Substitutions in a minibinder against ribosomal protein L19

Target, 50S ribosomal protein L19 from unclassified Elusimicrobiota (possibly a single domain): MHIDIEKLSLEELLELNRRVVRRIDYLHSLKTRVHLDRFEPGDSVSFQSDGHAVRGLVVRVNSKTLSIRTKDAHWNIHPRFVTKLPETGGKAPPVLEELGTKSNKPKQDK

Starting binder, 73 residues: GKEELKKLFTELFELFKKGKAESAKANEIINKISDLVEGKEEFQEFFDSLLNFAGYPDYYLDLLYYEMKKLFQ

The two are predicted to dock like this:
């Protein structure tokens, strides 16, 4: 590394810090995208929460998270924590018409 | 308003620091923040960055904490 931080002004150091944060965020977003690409709406999934396995259906793939409907709640969770379940007993319904008012407010960020 | 949003972000940061990003409590806070930041681009962009770090929390949260403080100046 050829950056000599001892020669940078305060203004230059603050800008460097901002650029470092943005670069790290970008590199993580690439990894997040790879995880997200494994899922699509209608997938049966599970994740660990508070020491318990929680199961649900993927409702939407957002920019950084999965929106998952479970029996008790709507979740927005990073895909790294989520495991795709094998299909058993046929396909889980991808979106029911009753659930598919489609505007049931799975409106986390995109 | 802004005081509630600042409180919610702070609580979420604390849960992420404890490794509880996938907890039910964190999800409740995430849902509340999502409603409050809708249509507010600067807050939405920061929220997206924070959610992205939920998958890789340890090393980067202090960097994001500085960015959060700037949003509430």
């Amino acid at each position: 590394m050829h950056i000599d931080i001892e020669k940078l002004s305060l203004e230059e150091l603050l800008e460097l810090n901002r650029r470092v944060v943005r670069r790290i965020d970008y590199l993580h977003s690439l990894k997040t995208r790879v995880h997200l690409d494994r899922f699509e709406p209608g997938d049966s999934v599970s994740f660990q929460s508070d020491g318990h396995a929680v199961r649900g259906l993927v409702v939407r793939v957002n920019s950084k998270t999965l929106s998952i409907r479970t029996k008790d709640a709507h979740w927005n969770i990073h895909p790294r924590f989520v495991t795709k379940l094998p299909e058993t007993g046929g396909k889980a319904p991808p979106v029911l018409e009753e659930l598919g008012t489609k505007s049931n407010k799975p409106k986390q960020d995109k | 308003g802004k005081e509630e949003l600042k409180k919610l972000f702070t609580e979420l940061f604390e849960l992420f620091k404890k490794g509880k990003a996938e907890s039910a409590k964190a999800n409740e806070i995430i849902n509340k923040i999502s409603d409050l930041v809708e249509g507010k681009e600067e807050f939405q962009e920061f929220f997206d960055s924070l959610l992205n770090f939920a998958g890789y929390p340890d090393y980067y949260l202090d960097l994001l904490y500085y960015e959060m403080k700037k949003l509430f100046q």

The site spanned a target helix from Leu14 to Thr32, strands and loops around Ser49, Lys64 and Trp75, and the nearby Arg80 and Phe81. All structures and outcomes were computed, and none was measured. Each mutant was built from the best design so far, called the reference, and substituted residues were always the binder's.

The first mutant changed Ser34, Phe47 and Asn52 to Glu, and Glu38 to Pro. Only Asn52 had steady contacts, hydrogen bonding to target Asp25 and Thr32 and packing against His28 and Lys64. The mutant was predicted to be the weaker binder. Glu52 still bonded to target Thr32 but brought negative charge near Asp25, a plausible source of repulsion.

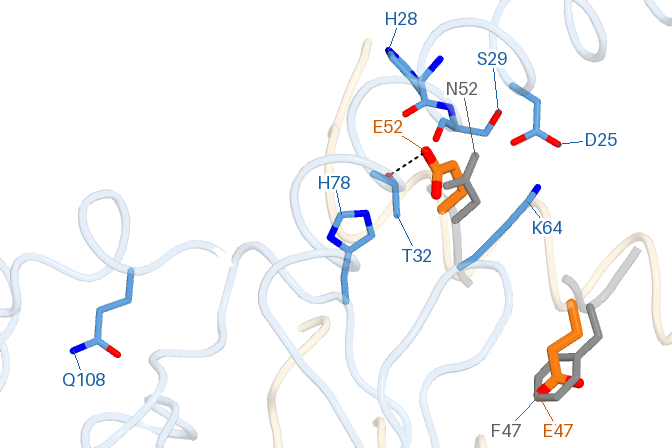
Asn52 to Glu and Phe47 to Glu near target Asp25, Thr32 and Lys64, with old side chains gray, new ones orange and target residues blue. The close-ups each come from a single predicted structure, whose polar contacts are dashed; the text goes by what most predictions agree on, which may be fewer bonds.

The next mutant combined Glu14 to Asp, Ala24 to Glu, Asn52 to Asp and Tyr56 to Lys. Besides the Asn52 contacts, the Ala24 backbone had bonded to target Ser49 and Asp50, and Tyr56 had touched target His28, Lys31, His35 and Arg80. Predicted binding took a step backward. Asp52 formed a salt bridge with target Lys64 but lost Asp25, Glu24 sat near the like-charged target Asp50, and Lys56 reached only target His28. The new bridge apparently could not offset the losses.

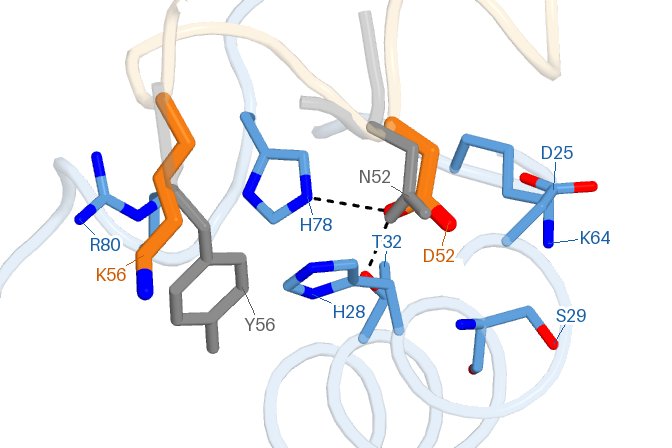
Asn52 to Asp and Tyr56 to Lys near target Asp25, His28 and Lys64.

Glu22 to Lys was tried with Ser34 and Asn52 to Ala. Glu22 had packed on target Phe81 and bonded through its backbone to target Ser49, while Asn52 bridged target Asp25 and Thr32. The computed outcome was negative for binding. Lys22 kept its contacts and added target Ile77, whereas Ala52 only packed against target Lys64, making the missing amide the likelier cause.

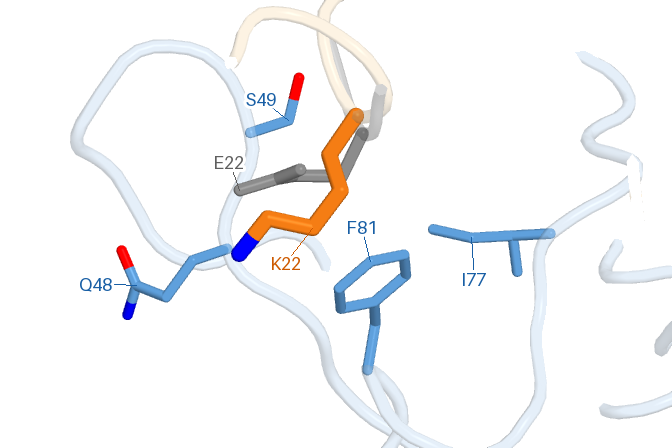
Glu22 to Lys near target Ser49, Ile77 and Phe81.

Ser34 to Pro, Glu38 to Gln and Tyr59 to Arg replaced residues without steady target contacts. In the modelled complex, this mutant bound less favorably than the reference. It adopted a different pose, with Pro34 against target Arg23, Ile24 and Leu27. Proline may have disturbed the binder's second helix.

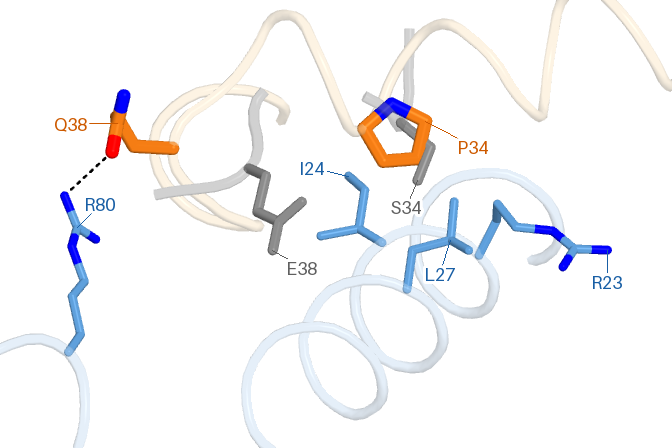
Ser34 to Pro and Glu38 to Gln near target Arg23, Ile24 and Leu27, with the old binder overlaid on the new pose.

Another mutant carried Asn52 to Trp, Tyr56 to Asp, Tyr59 to Ile and Glu67 to Trp. Asn52 and Tyr56 had both rested on target His28, and Glu67 had grazed target Arg18 and Val21. These substitutions greatly weakened the predicted interaction. No reliable pose emerged, perhaps because a bulky indole replaced the Asn52 amide while position 56 lost its ring.

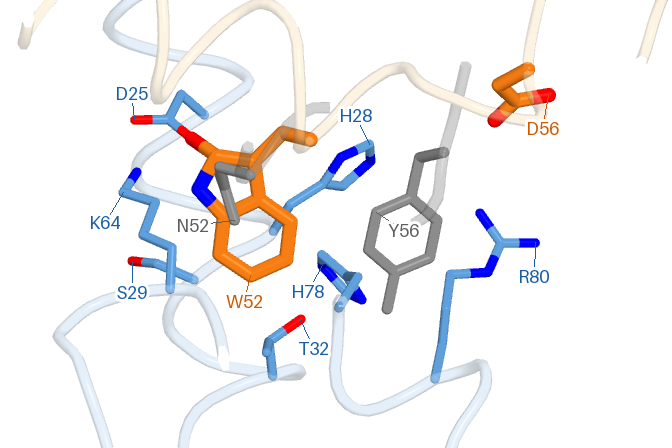
Asn52 to Trp and Tyr56 to Asp near target Asp25, His28 and Arg80.

Ser49 to Leu, Leu51 to Tyr, Tyr56 to Phe and Tyr66 to Arg came next. The old residues had, respectively, bonded to target Asp25, packed on Thr65, bonded to His35 and brushed Asn17. This was predicted to be a far weaker binder. It could not be placed with confidence, so no contacts were available to explain the loss.

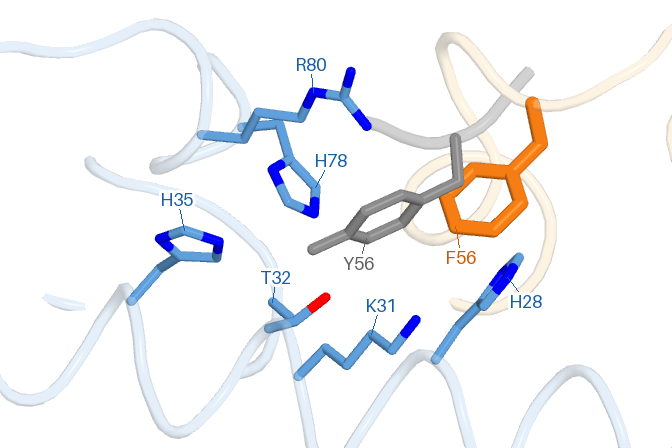
Tyr56 to Phe, overlaid on the reference pose, near target His28, His35 and Arg80.

Ser49 to Ile was paired with Lys69 to Glu. Ser49 had hydrogen bonded to target Asp25, and Lys69 had no steady partner. Predicted binding improved, and the mutant became the reference. Ile49 packed against target Asp25, binder Asn52 gained bonds to target His78, and binder Ile30 met target Asn76. The serine bond seemed dispensable, though neither substitution could be credited alone.

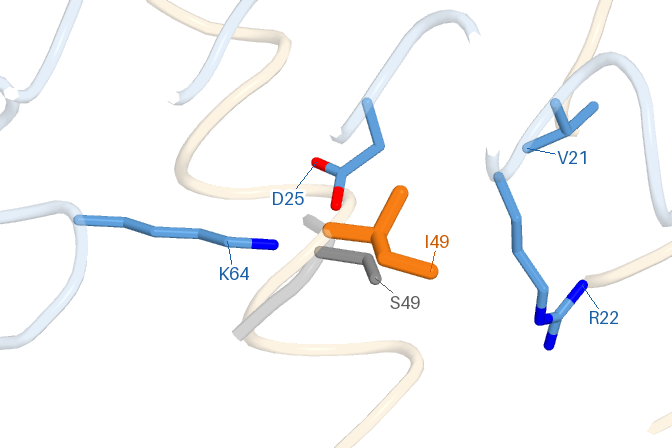
Ser49 to Ile near target Val21, Arg22 and Asp25.

The following mutant combined Ile49 to Ser, Glu69 to Lys, Ala54 to Ser and Leu64 to Ala. Ile49 had packed on target Asp25, Leu64 had packed on target Val21, and Ala54 had skimmed target Phe81. The computed outcome was strongly negative, with no dependable pose. Since the first two substitutions merely restored starting residues, suspicion fell on the others, which reduced nonpolar surface facing target Val21 and Phe81.

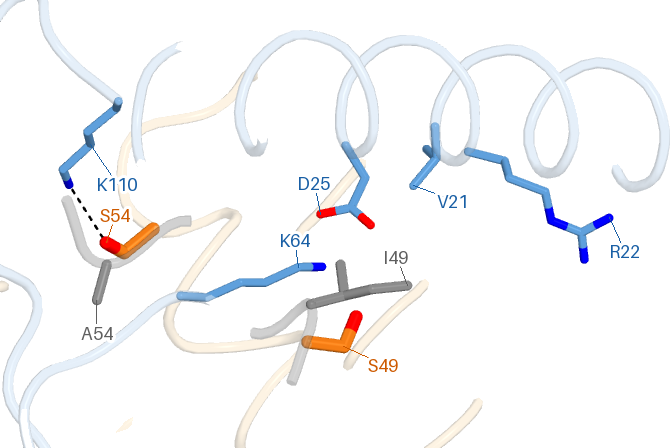
Ala54 to Ser and Ile49 to Ser, with target Val21, Arg22 and Asp25.

Ala21 to Pro and Asp35 to Glu accompanied Leu64 and Tyr66 to Ile. Ala21, Leu64 and Tyr66 had packed on target Phe81, Val21 and Leu14, respectively. The modelled mutant bound more favorably and was carried forward. Pro21 and Ile64 kept their partners, Ile66 moved to target Asn17, and binder Phe53 lost its target contacts. Proline may have stiffened its loop, but the contacts offered no clear explanation.

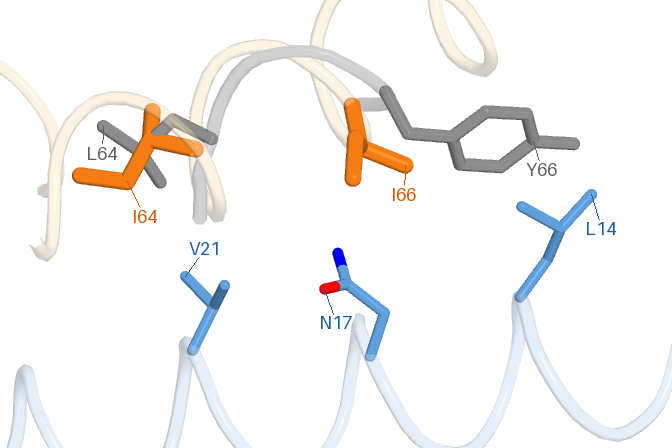
Tyr66 to Ile and Leu64 to Ile near target Leu14, Asn17 and Val21.

Ala24 to Glu was then paired with Pro57 to Ser. The Ala24 backbone had bonded to target Ser49 and Asp50, while Pro57 had no lasting contact. The pair weakened the predicted interaction. Glu24 gained packing on target Trp75 but lost the Ser49 bond and approached the charge of Asp50, and binder Asn52 released target His78. Removing proline may also have loosened the loop carrying binder Tyr56.

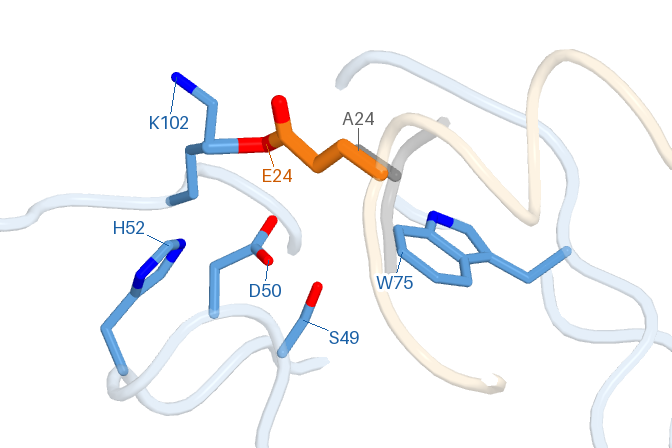
Ala24 to Glu near target Ser49, Asp50 and Trp75.

Another mutant joined Ala24 to Glu with Glu22 to Thr and Phe53 to Ala. Glu22 had touched target Ser49, Ile77 and Phe81, Ala24 had its backbone bonds, and Phe53 had no steady partner. This was predicted to be the stronger binder and became the reference. Thr22 added a bond to the target Gln48 backbone, and binder Ala54 engaged target Arg80 and Phe81. Glu24 again sat near target Asp50, so that charge pairing was tolerable here, possibly helped by the loss of neighboring Glu22.

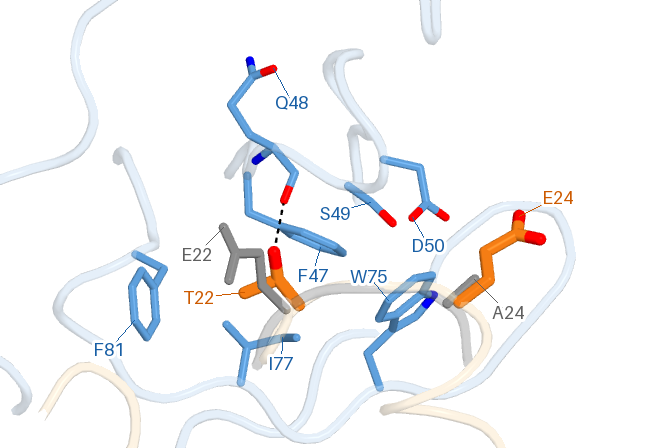
Glu22 to Thr and Ala24 to Glu near target Gln48, Asp50, Trp75 and Phe81.

Asn52 to Lys, Leu63 to Ser and Lys70 to Phe followed. Asn52 had bonded to target Asp25, His28, Thr32 and His78, Leu63 had packed on target Asn17, and Lys70 had bonded to the target Leu14 backbone. Predicted binding took a large step backward. Ser63 bonded to target Asn17, and Phe70 packed on target Leu14. Lys52 formed a salt bridge with target Asp25 but lost His28, Thr32 and His78, suggesting that a charge pair was a poor replacement for the amide's network.

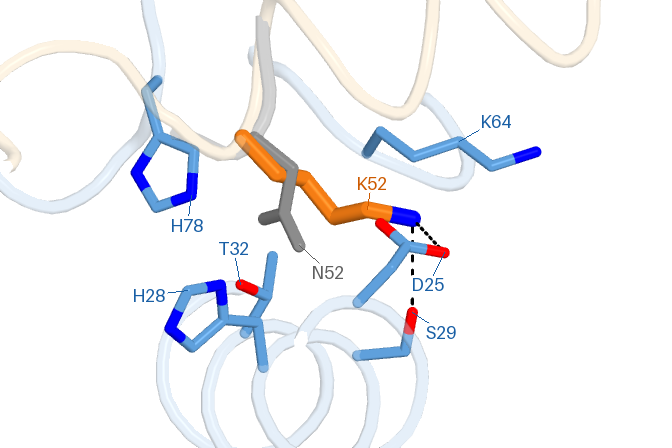
Asn52 to Lys near target Asp25, Ser29, Thr32 and His78.

Ser23 and Glu67 were both changed to Leu. Ser23 had only brushed target Ser49, Asp50 and Trp75, while Glu67 had bonded to target Asn17 and the Arg18 backbone. The computed outcome was sharply negative for binding, and the pose was uncertain. A leucine side chain cannot hydrogen bond, which may have mattered at position 67.

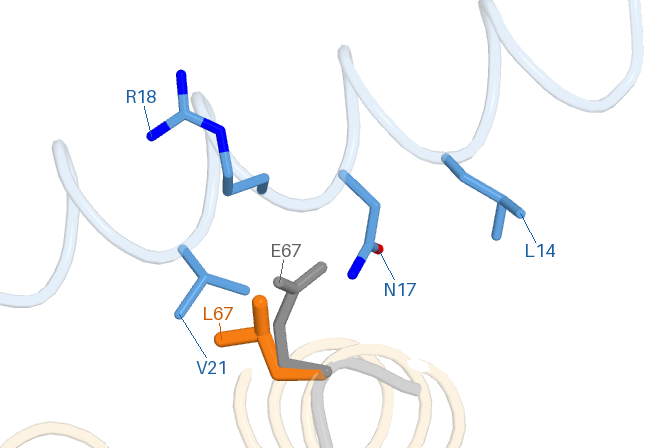
Glu67 to Leu, overlaid on the reference pose, near target Asn17, Arg18 and Val21.

Ile30 and Ala54 were also changed to Leu as a pair. Ile30 had grazed target Asn76, while Ala54 had packed on target Phe81 and bonded through its backbone to target Arg80. The modelled mutant bound less favorably. Leu54 scarcely reached target Phe81, and the Arg80 bond passed to binder Gly55, suggesting that the larger side chain shifted the loop.

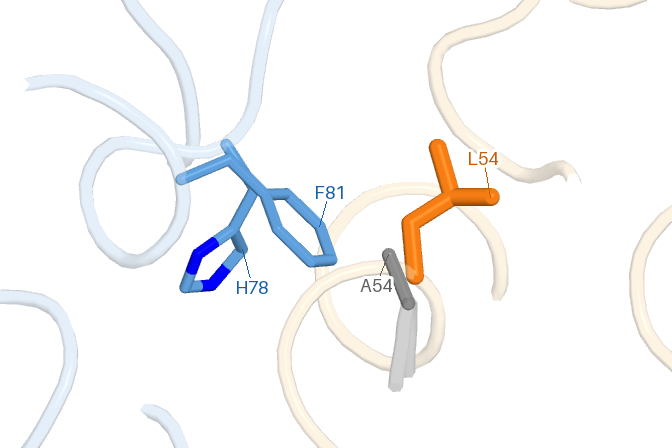
Ala54 to Leu near target His78 and Phe81.

Asn27 to Phe, Glu45 to Gln and Asn52 to Leu were combined. Asn27 had bonded to the target His74 backbone, Glu45 had formed a salt bridge with target Arg22, and Asn52 had held its polar network. The substitutions severely weakened the predicted interaction. No trustworthy pose was found, plausibly because several polar anchors went at once.

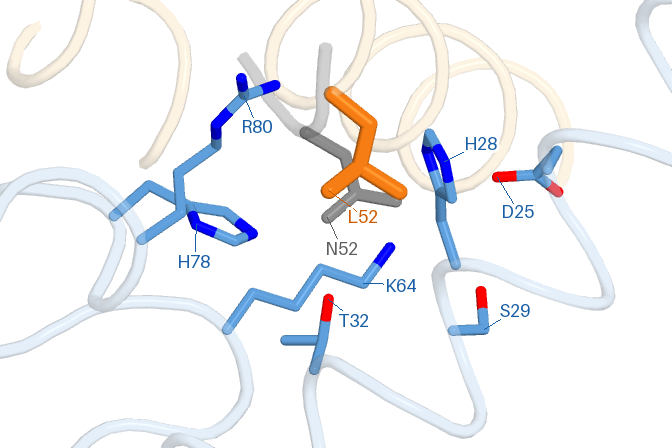
Asn52 to Leu near target Asp25, His28, Thr32 and His78.

Thr22 to Asp, Ser23 to Lys, Asn31 to Leu and Ile64 to Leu were tried together. Thr22 and Asn31 had bonded to the backbones of target Gln48 and His74, Ser23 had made only glancing contacts, and Ile64 had packed on target Val21. The mutant was predicted to be a much weaker binder and had no settled pose. Leu64 had been accommodated earlier, so the other substitutions were likelier causes.

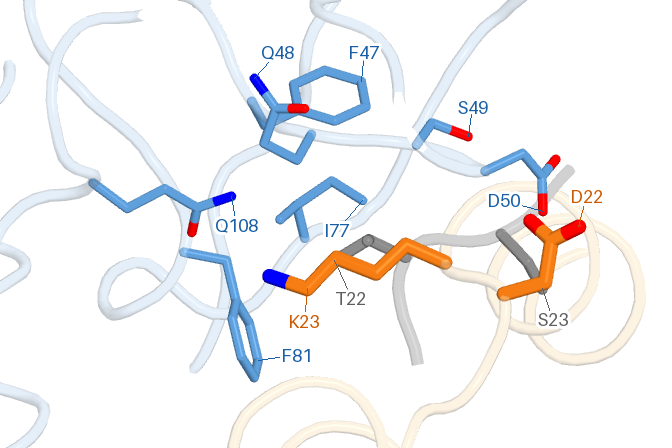
Thr22 to Asp and Ser23 to Lys, overlaid on the reference pose, near target Gln48, Ser49 and Asp50.

The best design kept Pro21, Thr22, Glu24, Glu35, Ile49, Ala53, Ile64, Ile66 and Glu69. It had a confidently modelled interface and was predicted to bind far better than the start.

Final binder: GKEELKKLFTELFELFKKGKPTSEKANEIINKISELVEGKEEFQEFFDILLNAAGYPDYYLDLIYIEMEKLFQ

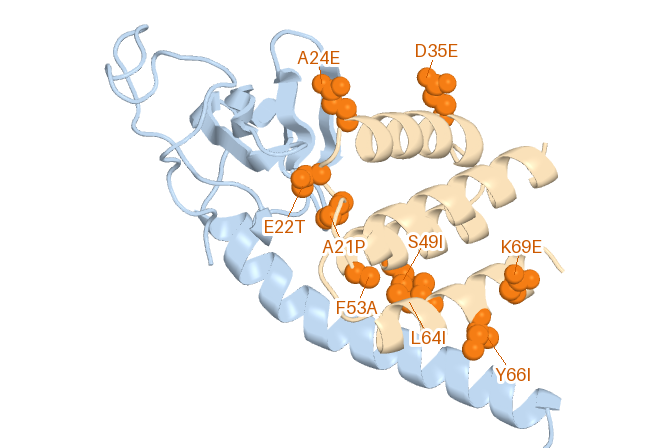
The final complex, with the target pale blue, the binder pale orange and side chains differing from the start as orange spheres.

The predictions favored a compact, neutral amide at binder position 52, bonding to target Asp25, Thr32 and His78. Every mutant that replaced it fared worse, although each carried other substitutions too. Binder Tyr56 supplied an aromatic ring and a hydrogen bond at target His28. Along the target helix, the favored design placed Tyr60 and nonpolar Ile64 on Val21, Leu63 and Ile66 on Asn17, and Ile49 on Asp25, with acidic Glu45 and Glu67 bonding to target Arg22 and Asn17.

At the target strands, the predictions favored polar binder Thr22, Asn27 and Asn31 bonding to the backbone, with compact Pro21 and Ala54 against target Phe81. They argued against charge or bulk at binder position 52, a large side chain at 54, proline within the second helix, and trading the polar anchors for hydrophobic residues.